# Design review: a minibinder against an SH3b domain-containing protein

The target was an SH3b domain-containing protein from a Magnetococcales bacterium. Its site centred initially on an exposed strand and neighbouring loops, approached by a 64-residue minibinder. All structures and binding effects described here came from computational prediction, not laboratory measurement.

Target sequence: MKKTIQNLLLTSLLLTTSHAIAQEVDEMDIMYGSIRKSEANVRSGPGTQYPILWIYKKFGYPVEIIRKYQSWYQVRDIEGEMGWVYKSLISKRRTTLVGEGKPLVMYKQPDATEPLIKFAPGVILAVDHCTPHLCKIVYGNLSGWVVKKRLEMGVY

Starting binder: MPKPDEKVAFKDKAELLEALKEFDVLDKSEDEFQISYYARKRATGKYRLLIAPKDGGDPKGPLQ

Predicted starting complex, target first:
Amino acid sequence: MKKTIQNLLLTSLLLTTSHAIAQEVDEMDIMYGSIRKSEANVRSGPGTQYPILWIYKKFGYPVEIIRKYQSWYQVRDIEGEMGWVYKSLISKRRTTLVGEGKPLVMYKQPDATEPLIKFAPGVILAVDHCTPHLCKIVYGNLSGWVVKKRLEMGVY
Amino acid sequence: MPKPDEKVAFKDKAELLEALKEFDVLDKSEDEFQISYYARKRATGKYRLLIAPKDGGDPKGPLQ
């Protein structure tokens, strides 16, 4: 006759602990940045003692900053590859990259009425901000709007 | 020169030069950050401004 109370307590305890832990860990740490120099070594660990895995060779190549240790960032790129880059080689300037397909059109206004320039796949663009479907970008002395789904990295 | 019918940016100089094989080049310019070709596409007669960053170009410059 008194068994209902015990079942409620067990159920409540299990639910509370699982959800709180998972959400706090998952929310913390994606920051967007880009390669600051024309060449940046990517290493297997946070220090010059670790071997170089590959080298980024493009100014403004977009990366996600997923962890830091001392003067080193662990980054992830558009291919999902992860490695460690010295902090001064990373800019917090937000960039993205034009995905595969037809040239991406930038418009002067978000209503897509005045095309300004087309970008071939692989062009790197500076991102000002994004709405749910569009991003405002900067290219040289031009700024305008592009479709977000054509961009790779950094546009959530 | 007349206003181009279209402007197109390429990821690098090599890709721009490959695209230029379909064009007659009318003018070329270069600054600290980018290279540009004003050209007429042979198949259509349309004028294009083709742009690429220079190697090692800072994205804060003309690409910003």

The binder's first strand paired with target Lys118 and Ala120 through the backbones of Lys7 and Ala9, while binder Glu6 formed a salt bridge with target Lys118. Each round made replacements in the parent, the best design up to that point.

## Round 1: Ala9Gly/Phe10Arg/Pro59Leu/Lys60Ile

Ala9 packed against target Phe119 and Tyr139, Phe10 grazed target Ala120 and Val123, Pro59 brushed target Phe59, and Lys60 rested on target Arg93. The variant behaved as a compromised binder in the prediction and was dropped. It could not be placed reliably. Glycine may have loosened the paired strand, but no replacement was isolated.

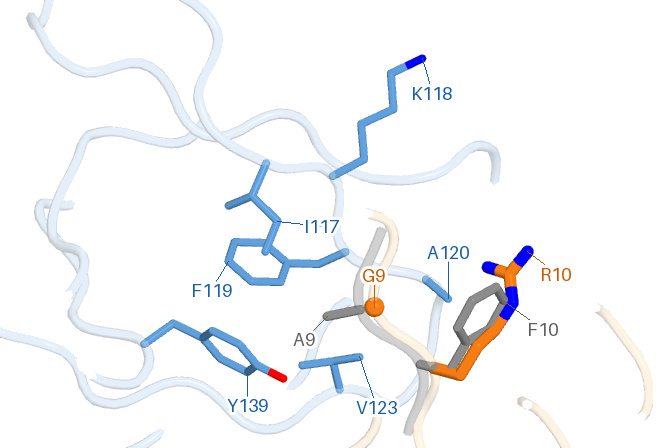
Ala9Gly/Phe10Arg laid onto the parent's pose near target Phe119, Ala120 and Tyr139, with old side chains gray, new ones orange and target residues blue. These views use one predicted model apiece and draw its polar contacts as dashes; some don't hold up in repeat predictions, and the text doesn't count them.

## Round 2: Pro59Lys

Pro59 sat in a binder loop, only skimming target Phe59. When lysine was introduced, predicted binding was greatly weakened, and the parent stayed. No dependable pose emerged, and so faint an original contact did not explain the loss.

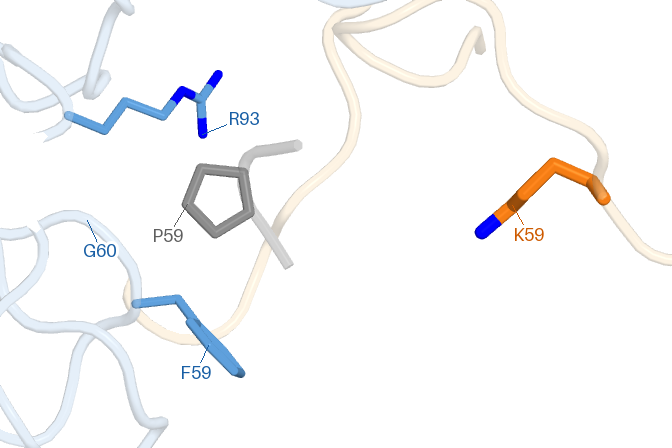
Pro59Lys laid onto the parent's pose beside target Phe59 and Arg93.

## Round 3: Asp58Val

Asp58, in the same loop, also just grazed target Phe59. In the Asp58Val variant, the modelled hold on the target was much weaker, and it was discarded. Its placement was uncertain, leaving no contacts to explain why.

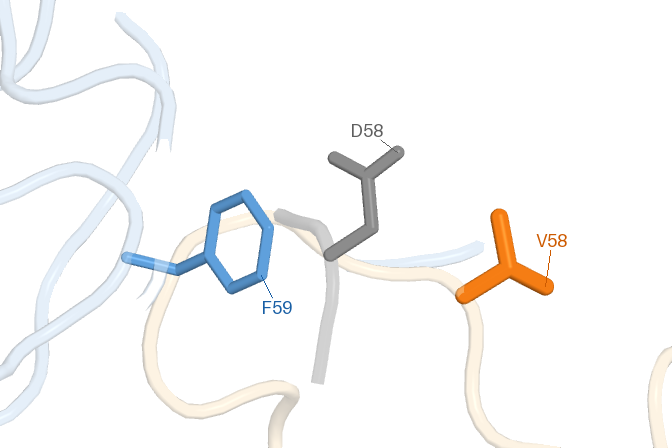
Asp58Val laid onto the parent's pose beside target Phe59.

## Round 4: Pro59Gly

This replacement removed the ring that brushed target Phe59. The variant was predicted to be a severely compromised binder and was dropped. Again no pose was reliable. Since lysine had also fared badly here, proline's rigidity may have supported the starting loop.

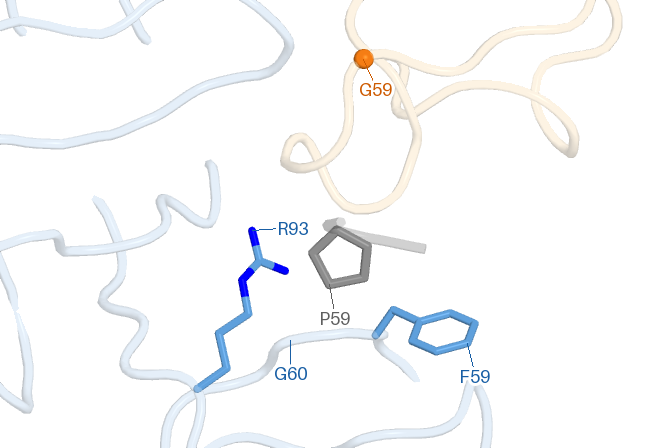
Pro59Gly laid onto the parent's pose near target Phe59 and Arg93.

## Round 5: Lys7Ile/Arg42Lys/Asp58Val/Pro59Lys

Lys7 packed on target Ile117, Arg42 made no lasting contact, and Asp58 and Pro59 skimmed target Phe59. With these replacements, predicted binding was greatly improved, and the variant became the parent.

The pose shifted. Val58 made a backbone hydrogen bond with target Lys57. Lys59 lay against target Trp54 and Tyr56 and formed salt bridges with target Asp77, Glu79 and Glu81, a setting suited to lysine's long hydrocarbon stem and charged tip. Ile7 kept the strand contacts, offering target Ile117 a hydrophobic partner. Lys42 remained uninvolved, and binder Gln34 gained a hydrogen bond to target Tyr139. Asp58Val and Pro59Lys had each been unfavorable alone, so the gain apparently depended on a combination.

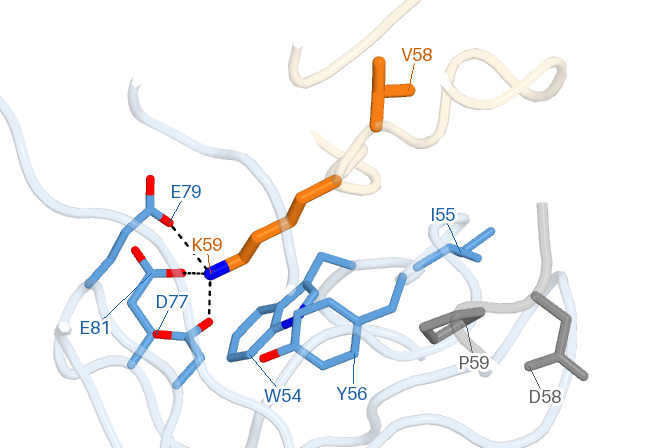
Asp58Val/Pro59Lys, with the old binder laid onto the new pose, near target Trp54, Tyr56, Asp77, Glu79 and Glu81.

## Round 6: Leu63Pro

Leu63, near the binder's C-terminus, had no persistent target contact. In the Leu63Pro variant, the predicted hold was stronger, and it became the parent. Pro63 packed on target Ile52. Elsewhere, binder Phe10 settled on target Ala120, Asp55 gained a backbone hydrogen bond to target Lys58, and Lys60 formed a salt bridge with target Glu39. A second proline beside Pro62 probably stiffened the tail in a useful shape.

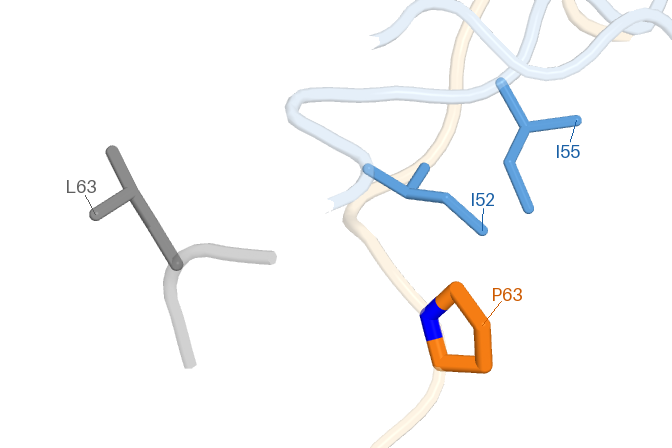
Leu63Pro, with the old binder laid onto the new pose, beside target Ile52 and Ile55.

## Round 7: Lys11Arg/Asp12Glu/Asp55Val/Pro63Trp

Lys11 touched target Lys58 and Gly122, Asp12 grazed that lysine, and Pro63 rested on target Ile52. Asp55 formed a salt bridge with target Lys58 and hydrogen-bonded to the backbone of target Phe59. The variant was modelled as a badly compromised binder and was dropped. Val55 kept only a backbone hydrogen bond, Arg11 only the Gly122 contact, and Glu12 and Trp63 made no stable contact. Losing the carboxylate and the tail packing plausibly both mattered.

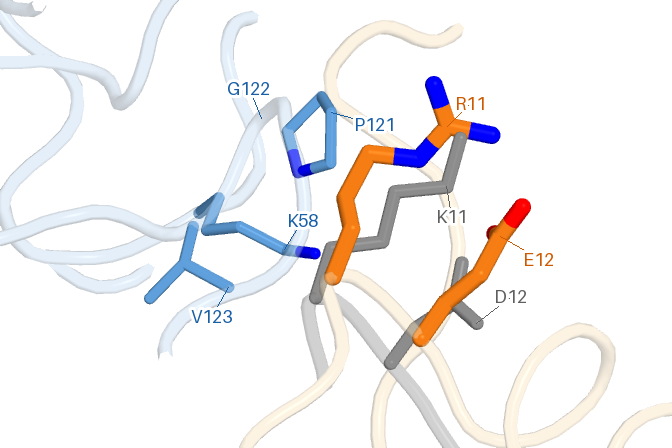
Lys11Arg/Asp12Glu near target Lys58, Gly122 and Val123.

## Round 8: Phe10Met/Gln34Met/Val58Met/Pro62Met

Phe10 packed on target Ala120, Gln34 hydrogen-bonded to target Tyr139, Val58 engaged target Lys57 and Tyr61, and Pro62 lay on target Ile52 and Leu53. With the methionines introduced, predicted binding was sharply weakened, and the parent stayed. Met34 and Met58 still packed but lost the hydrogen bonds, Met10 and Met62 made only glancing contact, and binder Lys59 left target Trp54 and Tyr56. Flexible hydrophobic chains seemed poor substitutes for specific shapes and polar groups.

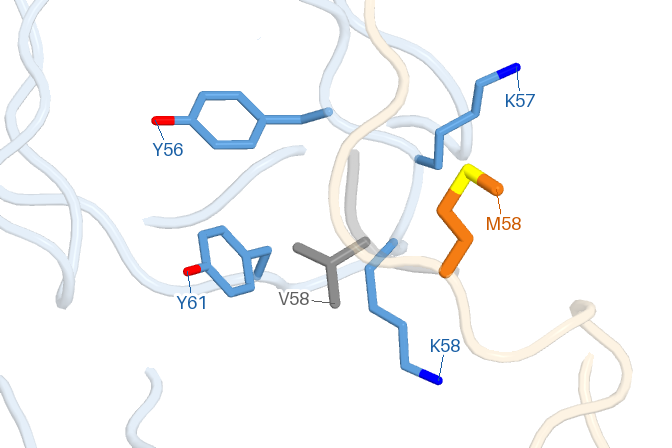
Val58Met beside target Tyr56, Lys57, Lys58 and Tyr61.

## Round 9: Ile7Val/Lys11Ser/Val58Leu/Pro63Glu

Ile7 packed on target Ile117, Lys11 touched target Lys58 and Gly122, Val58 engaged target Lys57 and Tyr61, and Pro63 lay on target Ile52. This variant's computed hold was much weaker, and it was discarded. Val7 and Ser11 preserved the earlier contacts. Leu58 packed on target Tyr56 and Tyr61 without the backbone bond, Glu63 disengaged, and binder Asp55 lost its salt bridge. The damage therefore seemed to lie in the loop and tail.

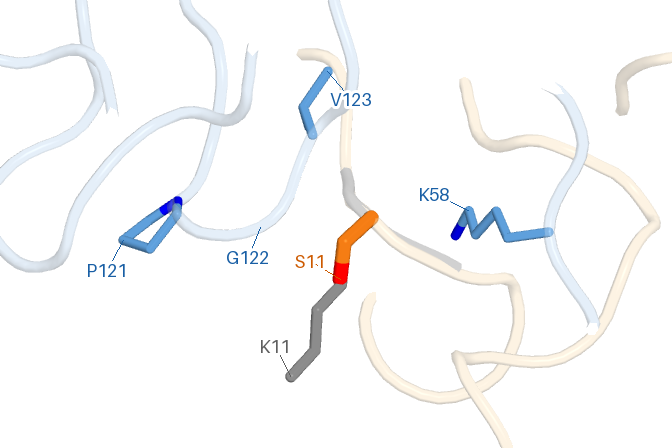
Lys11Ser near target Lys58, Gly122 and Val123.

## Round 10: Pro62Leu

Pro62 packed against target Ile52 and Leu53. The leucine variant behaved as a severely compromised binder in the model and was dropped. No trustworthy pose remained. Hydrophobicity alone appeared insufficient, perhaps because proline also fixed the tail's path.

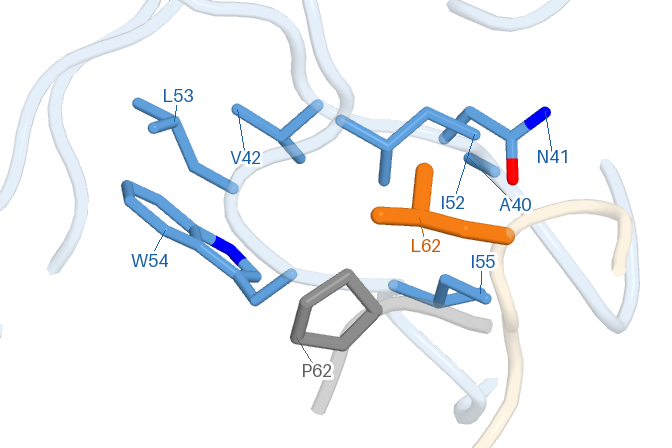
Pro62Leu laid onto the parent's pose near target Ile52, Leu53 and Trp54.

## Round 11: Asp55Glu

Asp55 held target Lys58 through packing, a salt bridge and a backbone hydrogen bond, and also bonded to the backbone of target Phe59. When glutamate was introduced, predicted binding was weakened, and the parent stayed. Glu55 merely brushed target Lys57 and Lys58. The charge was unchanged, so the extra methylene probably put the carboxylate out of position.

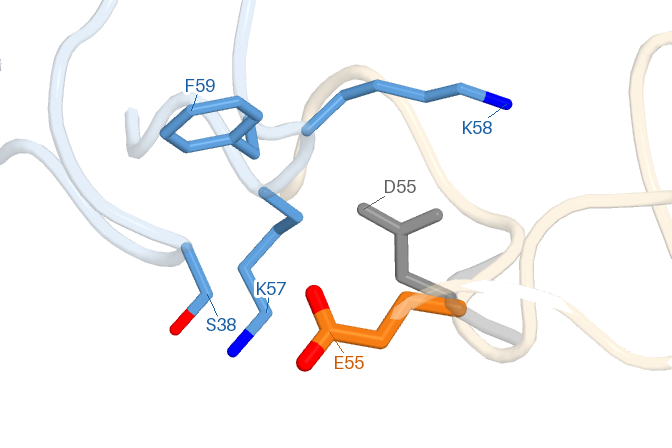
Asp55Glu beside target Lys57, Lys58 and Phe59.

## Round 12: Pro62Lys

Pro62 covered target Ile52 and Leu53. In the Pro62Lys variant, the predicted hold was weaker, and it was dropped. Lys62 packed only on Leu53, and binder Lys60 lost target Glu39 and its packing on target Ile55. As with leucine, removing the ring may have unsettled the surrounding segment.

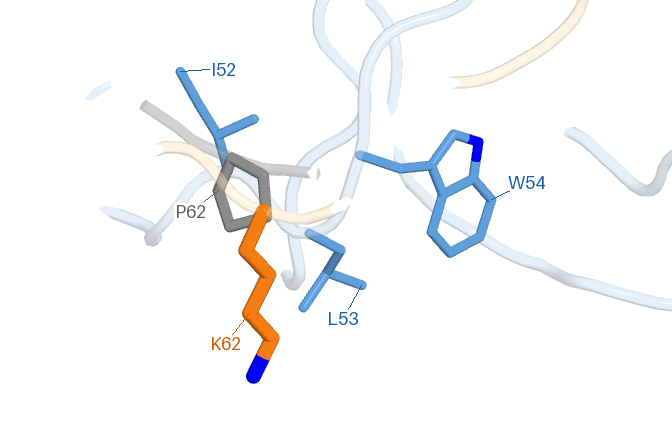
Pro62Lys beside target Ile52, Leu53 and Trp54.

## Round 13: Phe10Arg/Lys11Met/Ile51Phe/Lys60Gly

Phe10 and Lys11 packed on target Ala120 and Gly122, respectively, and Ile51 grazed target Tyr139. Lys60 engaged target Glu39, Ile55 and Lys57. The variant was predicted to be a badly compromised binder and was discarded. It had no reliable placement. Removing the Lys60 side chain was one plausible cause among several.

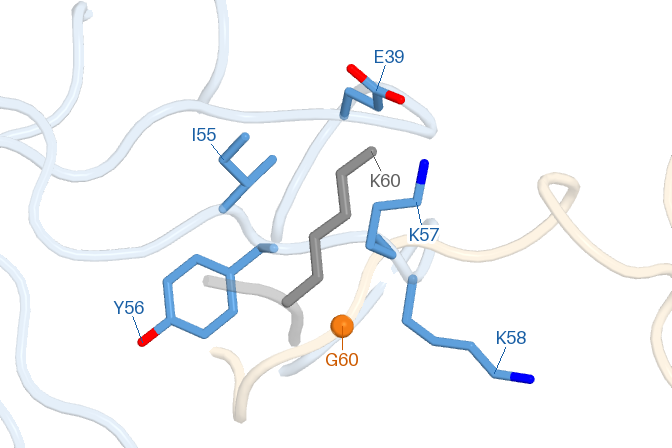
Lys60Gly laid onto the parent's pose near target Glu39, Ile55 and Lys57.

## Round 14: Lys59His

Lys59 packed on target Trp54 and Tyr56 and formed salt bridges with target Asp77 and Glu79. When histidine was introduced, predicted binding was essentially unchanged, and the parent was kept. His59 moved to target Lys58 and Tyr61 and made the backbone bond to target Lys57 in place of Val58. Binder Lys60 took over target Trp54, Tyr56 and Asp77, which likely compensated.

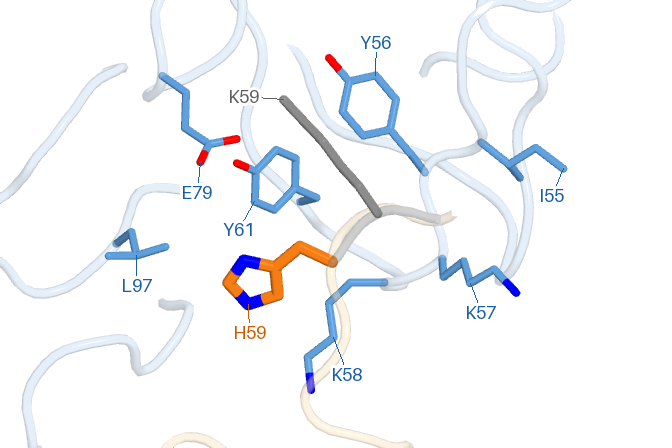
Lys59His near target Tyr56, Lys57, Lys58 and Tyr61.

## Round 15: Lys60Leu

Lys60 formed a salt bridge with target Glu39, a backbone bond with target Ile55, and packed on Ile55 and the like-charged target Lys57. In the Lys60Leu variant, the modelled hold was much weaker, and it was dropped. Leu60 kept the backbone bond and Lys57 contact but lost the salt bridge and Ile55 packing. Those losses apparently outweighed any relief from charge repulsion.

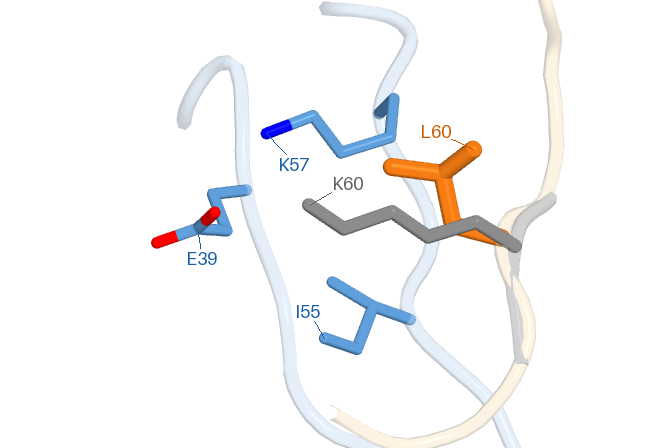
Lys60Leu beside target Glu39, Ile55 and Lys57.

## Round 16: Lys11Ile/Asp55Gln/Lys59Arg/Pro62Gln

Lys11 and Asp55 bonded to target Lys58, Lys59 occupied the target's aromatic and acidic patch, and Pro62 lay on target Ile52 and Leu53. The variant behaved as a severely compromised binder in the prediction, and the parent stayed. Its pose was unresolved. Positions 55 and 62 had each been sensitive alone, so the result said little about Arg59.

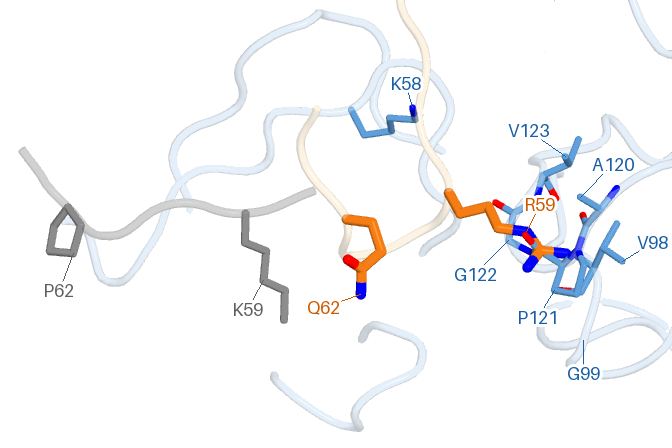
Lys59Arg/Pro62Gln laid onto the parent's pose, with target Lys58, Ala120, Gly122 and Val123 drawn.

## Round 17: Lys59Phe

Lys59 contacted target Trp54, Tyr56, Asp77 and Glu79. With phenylalanine introduced, predicted binding was about the same, and the parent was kept. The new residue packed on target Lys58, Tyr61 and Leu97 and bonded to the backbone of target Lys57. Binder Lys60 again moved onto target Trp54, Tyr56 and Asp77, suggesting that either lysine could serve this patch.

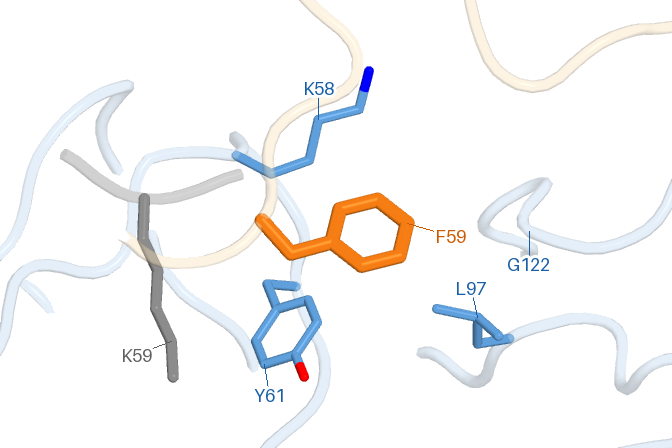
Lys59Phe, with the old binder laid onto the new pose, near target Lys58, Tyr61 and Leu97.

## Round 18: Glu6Tyr/Asp12Glu/Glu15Gly/Lys59Leu

Glu6 formed a salt bridge with target Lys118, Asp12 grazed target Lys58, helical Glu15 skimmed target Ala120 and Pro121, and Lys59 filled the aromatic and acidic patch. This variant's predicted hold was far weaker, and it was dropped. The pose shifted, carrying Leu59 to target Val123 and Tyr139. Tyr6 packed on target Leu116 and hydrogen-bonded to target Lys118, while Glu12 and Gly15 had no lasting contact. The lost salt bridges and displaced loop may both have contributed.

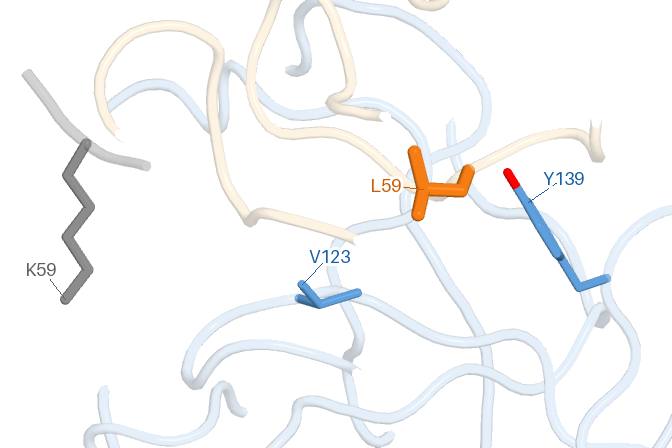
Lys59Leu, with the old binder laid onto the new pose, beside target Val123 and Tyr139.

## Round 19: Pro53Ala/Asp55Asn/Gly56Ala/Val58Ala

Pro53 brushed target Lys58, Asp55 and Gly56 bonded to it, and Val58 engaged target Lys57 and Tyr61. The variant was modelled as a badly compromised binder and was discarded. Ala53 and Ala58 kept the earlier contacts, but Asn55 retained only packing, Ala56 disengaged, and binder Lys60 lost target Glu39. Removing aspartate's charge and glycine's backbone freedom probably disrupted the turn against target Lys58.

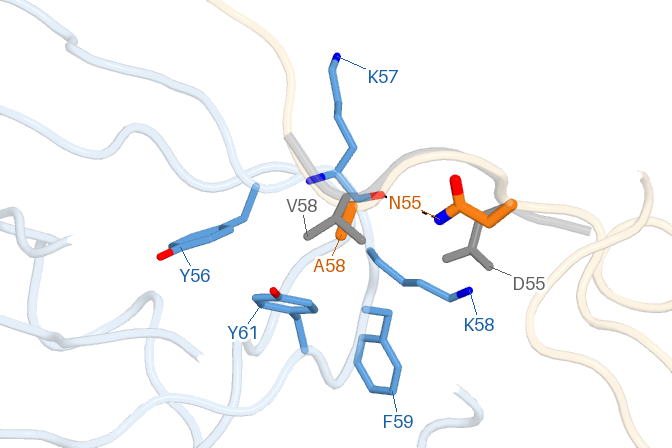
Asp55Asn/Val58Ala near target Lys57, Lys58, Phe59 and Tyr61.

## The resulting design

The best design came from round 6 and carried Lys7Ile/Arg42Lys/Asp58Val/Pro59Lys/Leu63Pro. It was predicted to bind far better than the start, with a confidently modelled interface.

Final binder: MPKPDEIVAFKDKAELLEALKEFDVLDKSEDEFQISYYARKKATGKYRLLIAPKDGGVKKGPPQ

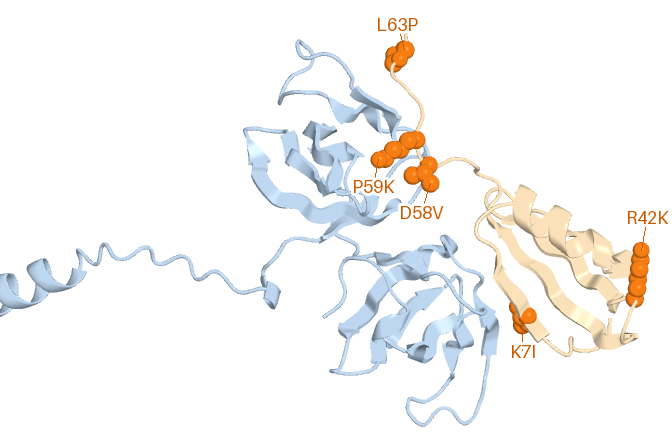
The final complex, with the target pale blue, the binder pale orange and side chains differing from the start as orange spheres.

## What the predictions favored

The predictions favored a binder that engaged two parts of the target. Its first strand paired with target Lys118 and Ala120, with Glu6 beside target Lys118, hydrophobic Ile7 on target Ile117, and small Ala9 against target Phe119 and Tyr139. None of these positions was varied alone, so their preferences remained tentative.

The evidence was firmer in the binder's C-terminal loop and tail. Position 55 favored a short acidic side chain against target Lys58, and position 60 a lysine reaching target Glu39. Val58 supplied a backbone bond and packing on target Tyr61. The patch of target Trp54, Tyr56 and Asp77 favored a lysine, normally from position 59, where histidine or phenylalanine was tolerated when Lys60 stepped in. Prolines at 62 and 63 suited the hydrophobic surface of target Ile52 and Leu53.

The predictions argued against lengthening Asp55, putting leucine at 60, or replacing Pro62. They also cautioned against judging loop residues only singly, since Asp58Val and Pro59Lys were each unfavorable alone yet both belonged to the best design.